User: On large ribosomal subunit protein bL21, my nanobody covers a short strand and the loops around it. What holds it there?

Target: MYAVIKTGGQQFKVKQGTILKIEKLEIEPGKKVTFKEVLIVSDGDDIQVGTPFVSKVTVEAKIISQGKGKKVHILKFRRRKHSMKQQGHRQLLTEIEIVKINA

Starting nanobody: EVQLVESGGGLVQPGGSLTLSCAASGFTVSDNNMAWYRQAPGKKRELVAGISFSGSTKYMDSVKGRFTISRDNAKNSVYLQMNSLRAEDTAVYYCATFKIGSDDYFSENYADLWGQGTLVTVSS

Predicted structure:
């Protein structure tokens, strides 16, 4: 069984036990969070696709850590001379573990 | 249809009391984080009080001890009891629900649906 959740403007394919980093949620490590924006849930060959979200399906996760992501470089192509302007910033991230998919 | 409808706003004297109501339709309030926000003219919208799906509550510092958030699951409604009202409490009050469930996370960035708002004016 897997689900596709939407959080922080991004989509993530997850199953029980998946560990991933998402856009910061200001919730202490060890606490739980429930995601209600579920785009897809699949159980074997049975797939439910939301319009836009699958009704009565949620994904529970546990907050593992709060941290800084790797410094990311935003590359901008300058039109007049194949020059690239490199901009550095650090995305704040929250590491979570998927505990349960409630389908 | 999914919606939130606020009521109970009005004009009240300093020191007075009001009860705001938020009736939900199309979803169950007890399954969701719910909150009251307010916005005074020229100010940013700010969290006033929240109640989580599990029943945990959170209040902004300036309203602690004066305001109480509650819910009635049988009526599918959330309430804000406002006591000892002050001029600085004058604002449009909005009910909101959220895209995630958590005991103490009510960030506007995860707001899903807002009511139309109800005006509270505290004036002599």
């Amino acid at each position: 069984m897997y689900a596709v959740i939407k959080t922080g403007g991004q989509q993530f394919k997850v199953k029980q036990g998946t560990i991933l980093k998402i856009e910061k949620l200001e919730i202490e490590p060890g606490k739980k969070v429930t995601f209600k924006e579920v785009l897809i849930v699949s159980d074997g060959d049975d797939i439910q696709v939301g319009t836009p979200f699958v009704s009565k399906v949620t994904v529970e996760a546990k907050i593992i850590s709060q941290g800084k992501g790797k410094k990311v470089h935003i590359l901008k192509f300058r039109r007049r001379k194949h020059s690239m302007k490199q901009q550095g910033h650090r995305q704040l991230l929250t590491e979570i573990e998927i505990v349960k998919i409630n389908a | 249809e999914v919606q939130l409808v606020e009521s109970g706003g009005g004009l009240v004297q300093p020191g007075g009391s009001l009860t705001l109501s938020c009736a939900a339709s199309g979803f169950t309030v007890s399954d969701n984080n719910m909150a009251w926000y307010r916005q005074a003219p020229g100010k940013k919208r700010e969290l006033v009080a929240g109640i989580s799906f599990s029943g945990s509550t959170k209040y902004m510092d300036s309203v602690k001890g004066r305001f109480t958030i509650s819910r009635d699951n049988a009526k599918n409604s959330v309430y804000l009891q406002m006591n000892s009202l002050r001029a600085e409490d004058t604002a449009v009050y909005y009910c909101a629900t959220f895209k995630i469930g958590s005991d103490d996370y009510f960030s506007e960035n995860y707001a899903d649906l807002w009511g139309q708002g109800t005006l509270v004016t505290v004036s002599s």

Advisor: Mostly CDR3. Numbering each chain sequentially, binder Lys99 and Gly101 form backbone hydrogen bonds with target Lys36 and Thr34, while Ile100, Tyr105 and Tyr110 supply side-chain packing. All structures and binding effects here are predictions, and none of these nanobodies has been made or assayed.

User: With that as the baseline, what do N32Y and Y110L do?

Advisor: Predicted binding is weaker. Binder Asn32 only grazes target Lys36, but Tyr110 hydrogen-bonds to target Thr7 and the Gly8 backbone and rests against Leu25. Leucine's side chain cannot form those bonds, which may matter, though the candidate's placement is uncertain and neither mutation is isolated.

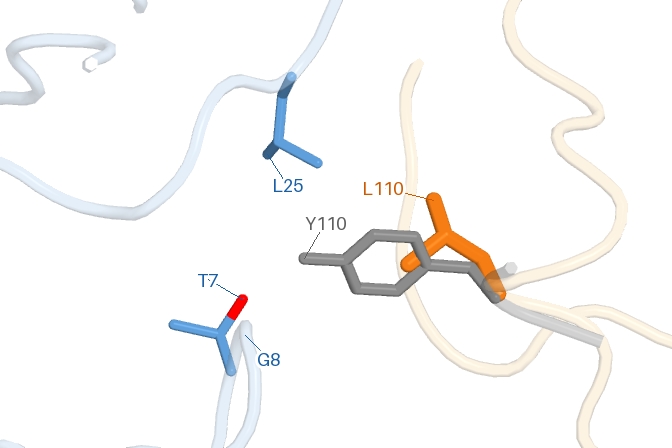
Y110L is overlaid on the baseline pose near target Thr7, Gly8 and Leu25, with the old side chain gray, the new one orange and target residues blue. In every panel, a dashed line is a polar contact in that particular model; the text counts only contacts that most of the models share.

User: What about N32D with I100V?

Advisor: The pair is computed to be unfavorable. Binder Ile100 lies against target Val33 and Phe35, and the shorter valine may cover that hydrophobic patch less well. Without a reliable pose, the aspartate's role is unclear.

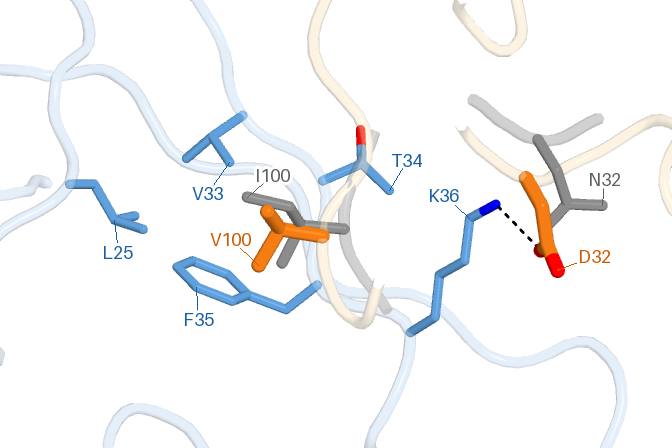
I100V and N32D are shown with target Val33, Phe35 and Lys36.

User: And S102M with Y110W?

Advisor: This candidate has weaker predicted binding and no settled placement. Binder Ser102 just brushes target Ile27 and Lys32. Both mutations add bulk, and tryptophan lacks the tyrosine hydroxyl, so either could spoil the fit.

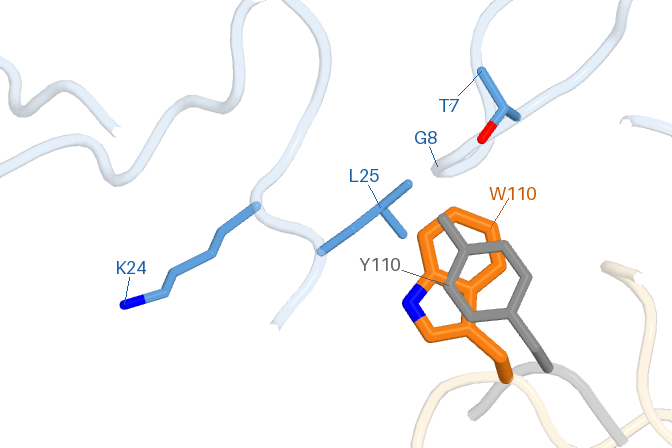
Y110W is shown with target Thr7, Gly8 and Leu25.

User: How does Y105K fare?

Advisor: It is computed to be unfavorable. Binder Tyr105 lies across the target loop of Leu25, Glu26 and Ile27. Lysine's contacts are unresolved, but a flexible, charged chain is probably a poor substitute for a broad ring.

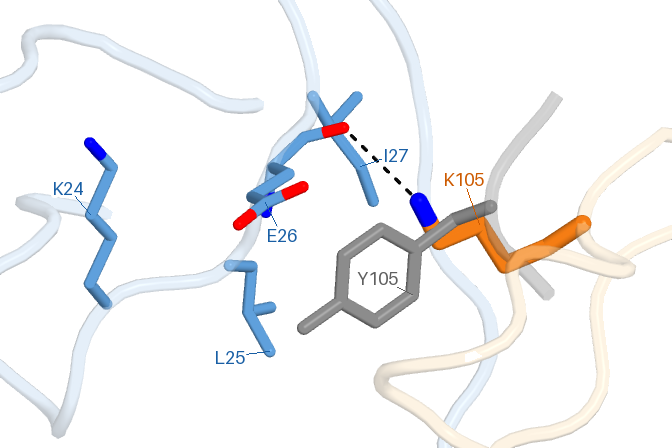
Y105K appears beside target Leu25, Glu26 and Ile27.

User: What does Y110E do?

Advisor: Predicted binding weakens. Glutamate puts a charge where the ring meets target Leu25 and may forfeit the bonds to Thr7 and Gly8, although the complex is too uncertain to show this.

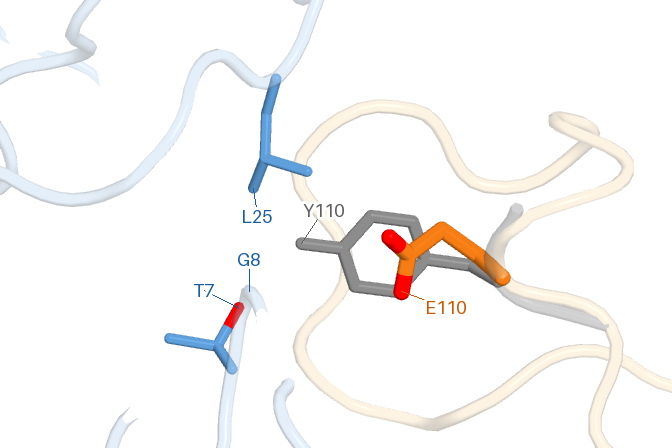
Y110E is overlaid on the baseline pose near target Thr7, Gly8 and Leu25.

User: Suppose Y105S and Y110K come together?

Advisor: They are computed to be unfavorable, with no dependable pose. Both binder rings that touch target Leu25 give way to polar side chains, plausibly leaving that loop poorly covered.

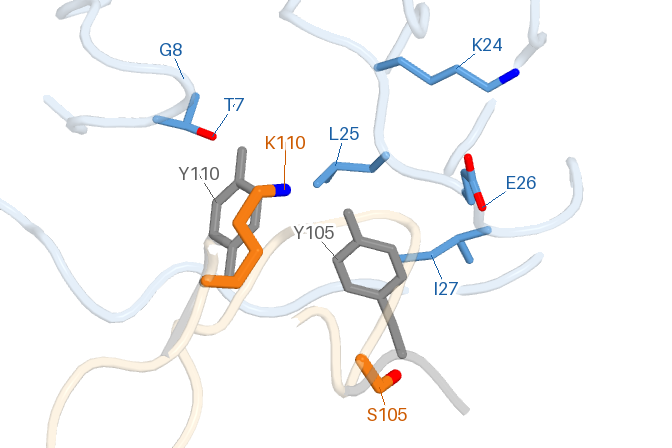
Y105S and Y110K are laid onto the baseline pose near target Thr7, Leu25 and Ile27.

User: What about N32D with S102I?

Advisor: Binding is predicted to be weaker. Both original binder residues only skim the target, and the candidate cannot be placed reliably, so the contacts offer no explanation.

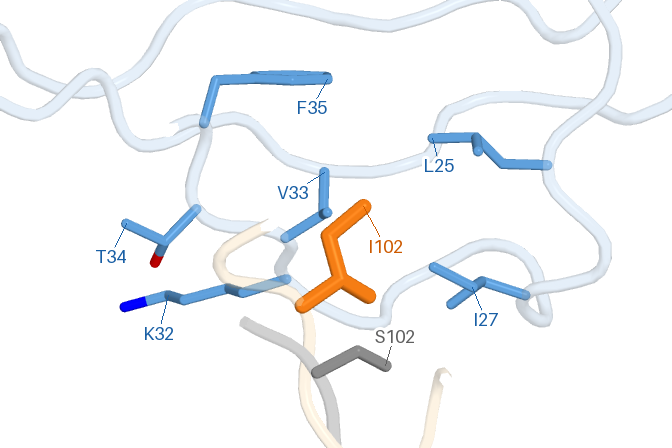
S102I is overlaid on the baseline pose near target Ile27 and Lys32.

User: And I100A with G101V?

Advisor: The combination is computed to be unfavorable, so the starting design remains the baseline. Alanine removes most of the side chain covering target Val33 and Phe35, while valine adds branching beside the backbone bond to Thr34. Either might hurt, and the new geometry is uncertain.

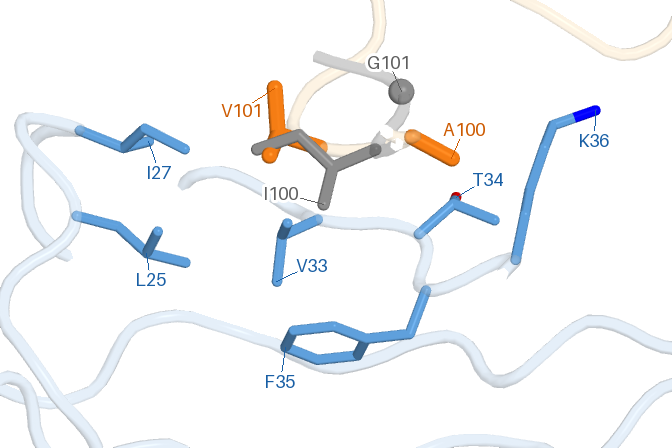
I100A and G101V are shown with target Val33, Thr34 and Phe35.

User: What happens with G101L and Y110E?

Advisor: Predicted binding is stronger, and both mutations enter the baseline. Binder Leu101 keeps the backbone bond to target Thr34 and adds packing against Thr34 and Lys36, polar residues that also offer nonpolar carbon surface. Glu110 still touches target Leu25 but loses the bonds to Thr7 and Gly8, and binder Asp31 loses its backbone bond to target Lys36. Since Y110E alone is computed to be unfavorable, leucine probably drives the gain.

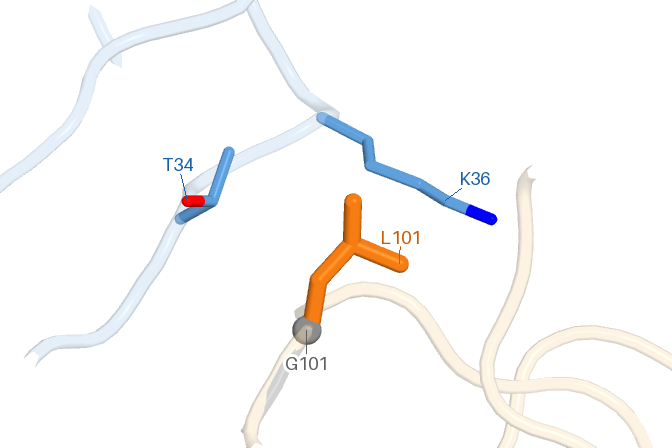
G101L is shown with target Thr34 and Lys36.

User: From there, what does L101P do?

Advisor: It is computed to be strongly unfavorable, with no trustworthy pose. Proline has no amide hydrogen and constrains the backbone, so it likely disrupts pairing with target Thr34 as well as sacrificing leucine's packing.

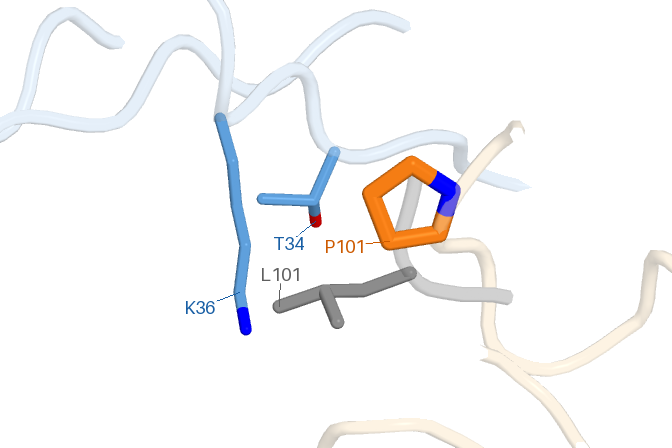
L101P appears beside target Thr34 and Lys36.

User: How about I100L?

Advisor: This mutation is computed to be favorable and joins the baseline. Binder Ile100 by now touches target Leu25, Val33 and Phe35, and leucine touches the same residues. The contacts do not explain the gain, though branching farther from the backbone may suit the patch.

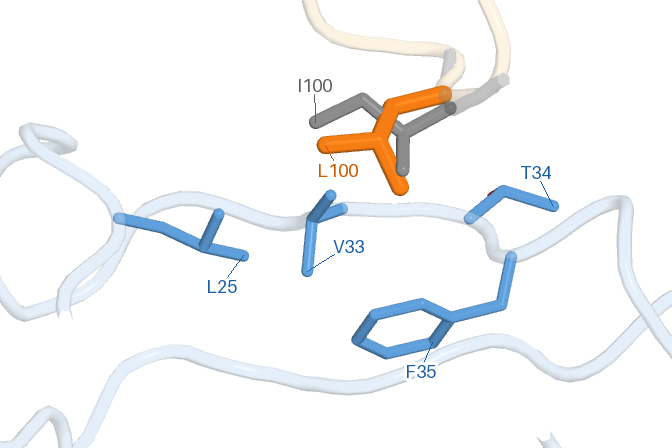
I100L is shown with target Leu25, Val33 and Phe35.

User: And L101W?

Advisor: Predicted binding is much weaker. The candidate's placement is unclear, but tryptophan may be too bulky to lie along target Thr34 and Lys36 as leucine does.

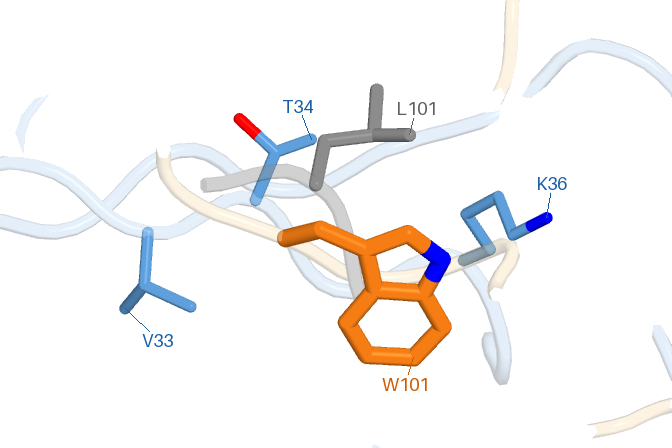
L101W is overlaid on the baseline pose near target Thr34 and Lys36.

User: What do L100Q and E110Y do together?

Advisor: They are computed to be highly unfavorable, leaving the pose undetermined. Glutamine brings a polar amide to target Leu25, Val33 and Phe35. That seems a likelier cause than restoring binder Tyr110, but this candidate cannot separate the two.

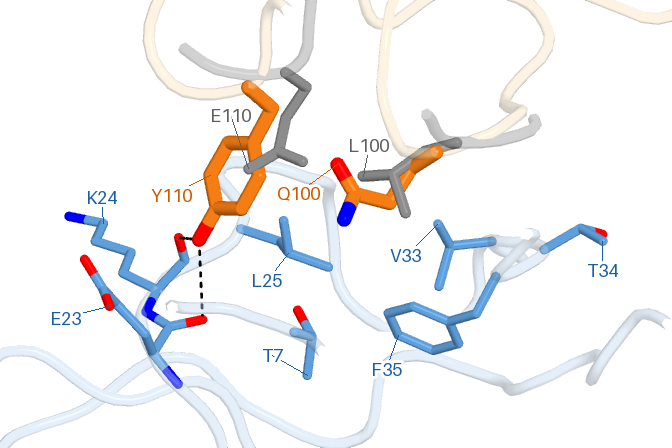
L100Q and E110Y are shown with target Thr7, Leu25, Val33 and Phe35.

User: What about F53Y, in CDR2?

Advisor: Binding is predicted to be stronger, so the baseline takes Tyr53. Neither ring holds a lasting contact with the target, which leaves the benefit of the added hydroxyl unexplained.

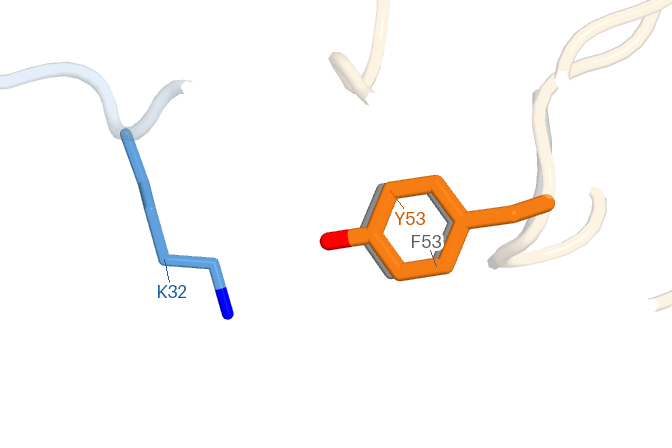
F53Y is shown with target Lys32.

User: How does S102D fare?

Advisor: Predicted binding becomes far weaker, with no clear placement. Binder Ser102 lightly touches target Ile27 and Lys32. Aspartate might seem to suit the lysine, but stripping water from its charge beside isoleucine could cost more than it returns.

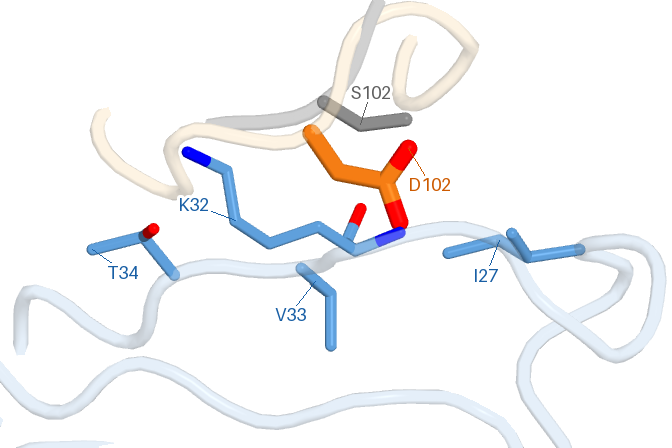
S102D is laid onto the baseline pose near target Ile27 and Lys32.

User: And K99Y?

Advisor: It is computed to be very unfavorable. Binder Lys99 pairs backbones with target Lys36 and rests against Glu37. Tyrosine touches Glu37 and the target's own Phe53, but the pairing disappears. Binder Phe98 also loses its backbone bond to Lys36, and the return of binder Asp31's bond apparently does not compensate.

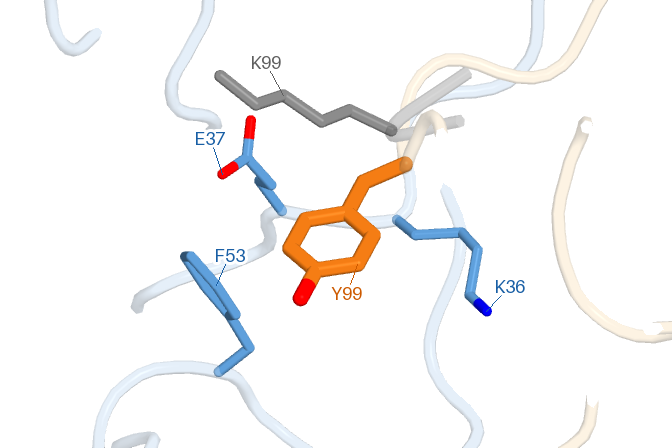
K99Y is shown with target Lys36, Glu37 and Phe53.

User: What about F98I with Y105V?

Advisor: Much weaker binding is predicted, and the new contacts are uncertain. Isoleucine could disturb binder Phe98's backbone bond to target Lys36, while valine offers less surface to target Leu25, Glu26 and Ile27. Either could be responsible.

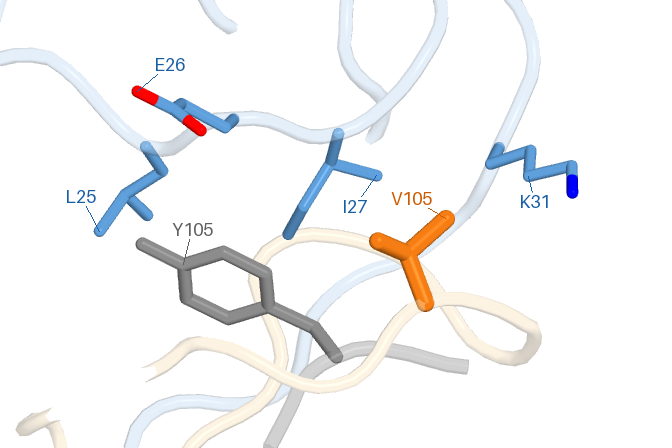
Y105V is overlaid on the baseline pose near target Leu25, Glu26 and Ile27.

User: And Y53R with D104A?

Advisor: This candidate is computed to be strongly unfavorable. Alanine removes binder Asp104's salt bridge to target Lys31, while Arg53 only grazes target Thr34. Both mutations make the binder more positive near a lysine-rich strand, so both may contribute.

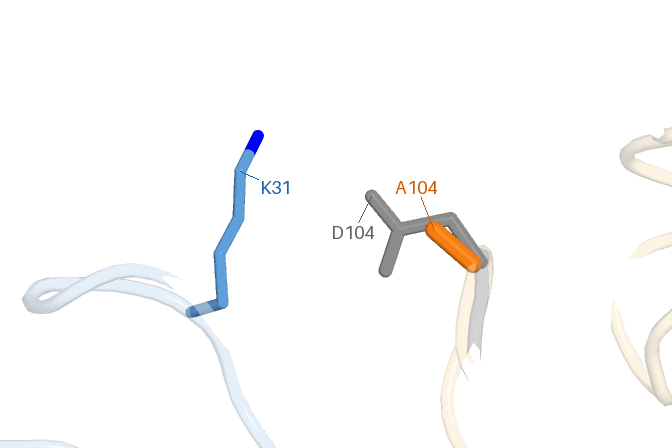
D104A is shown with target Lys31.

User: What does K99T do?

Advisor: Predicted binding is far weaker. Threonine hydrogen-bonds to target Glu37, but the backbone bonds from binder positions 98 and 99 to target Lys36 vanish as Asp31's returns. Tyrosine causes the same exchange, suggesting that lysine's long, positive side chain beside Glu37 helps align the backbone.

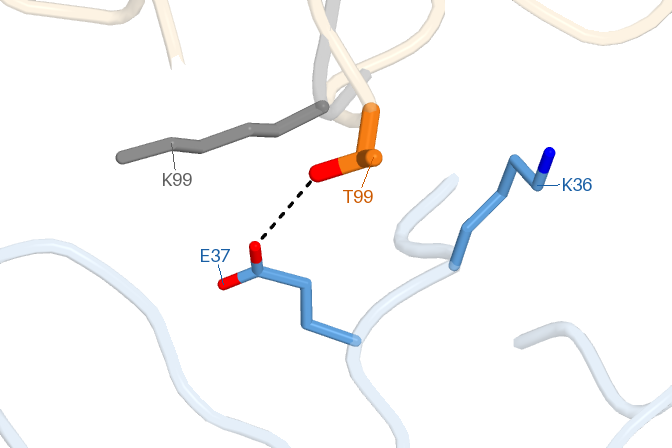
K99T appears beside target Lys36 and Glu37.

User: Which design is best overall?

Advisor: The one carrying F53Y, I100L, G101L and Y110E. Its predicted binding is much stronger than the starting design's, and its interface is modelled with confidence.

Final nanobody: EVQLVESGGGLVQPGGSLTLSCAASGFTVSDNNMAWYRQAPGKKRELVAGISYSGSTKYMDSVKGRFTISRDNAKNSVYLQMNSLRAEDTAVYYCATFKLLSDDYFSENEADLWGQGTLVTVSS

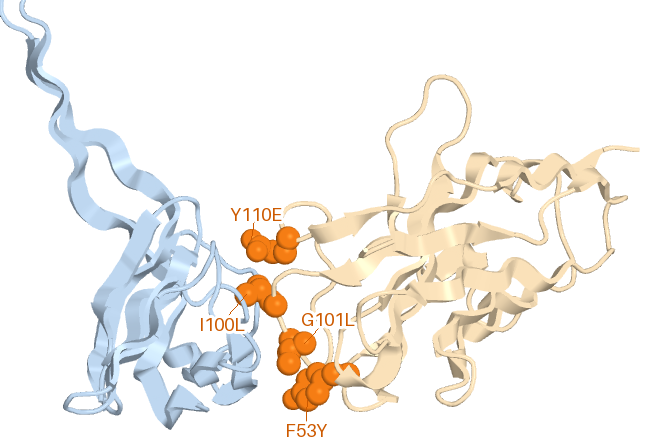
The final complex shows the target in pale blue and the binder in pale orange, with mutated side chains as orange spheres.

User: So what does this target want from a binder?

Advisor: The predictions favor a CDR3 whose backbone bonds to target Thr34 and Lys36 through binder positions 98, 99 and 101. They favor Lys99 beside target Glu37, Leu100 on the hydrophobic patch of Leu25, Val33 and Phe35, and a medium-sized aliphatic side chain, leucine, at 101.

Around that core, they favor keeping binder Tyr105's ring on the target loop, a small Ser102 and probably an acidic Asp104 opposite target Lys31. Binder Asn32 ends up hydrogen-bonded to target Lys36, Tyr53 helps for unclear reasons, and Glu110 may simply be a passenger. Binder Asp112 sits near the like-charged target Glu37, a possible repulsion that no candidate probes.

The predictions disfavor proline or tryptophan at binder position 101, aspartate at 102, lysine at 105 and, on evidence from paired mutations only, smaller or polar residues at 100. They also disfavor gaining a side-chain contact at 99 at the expense of backbone pairing.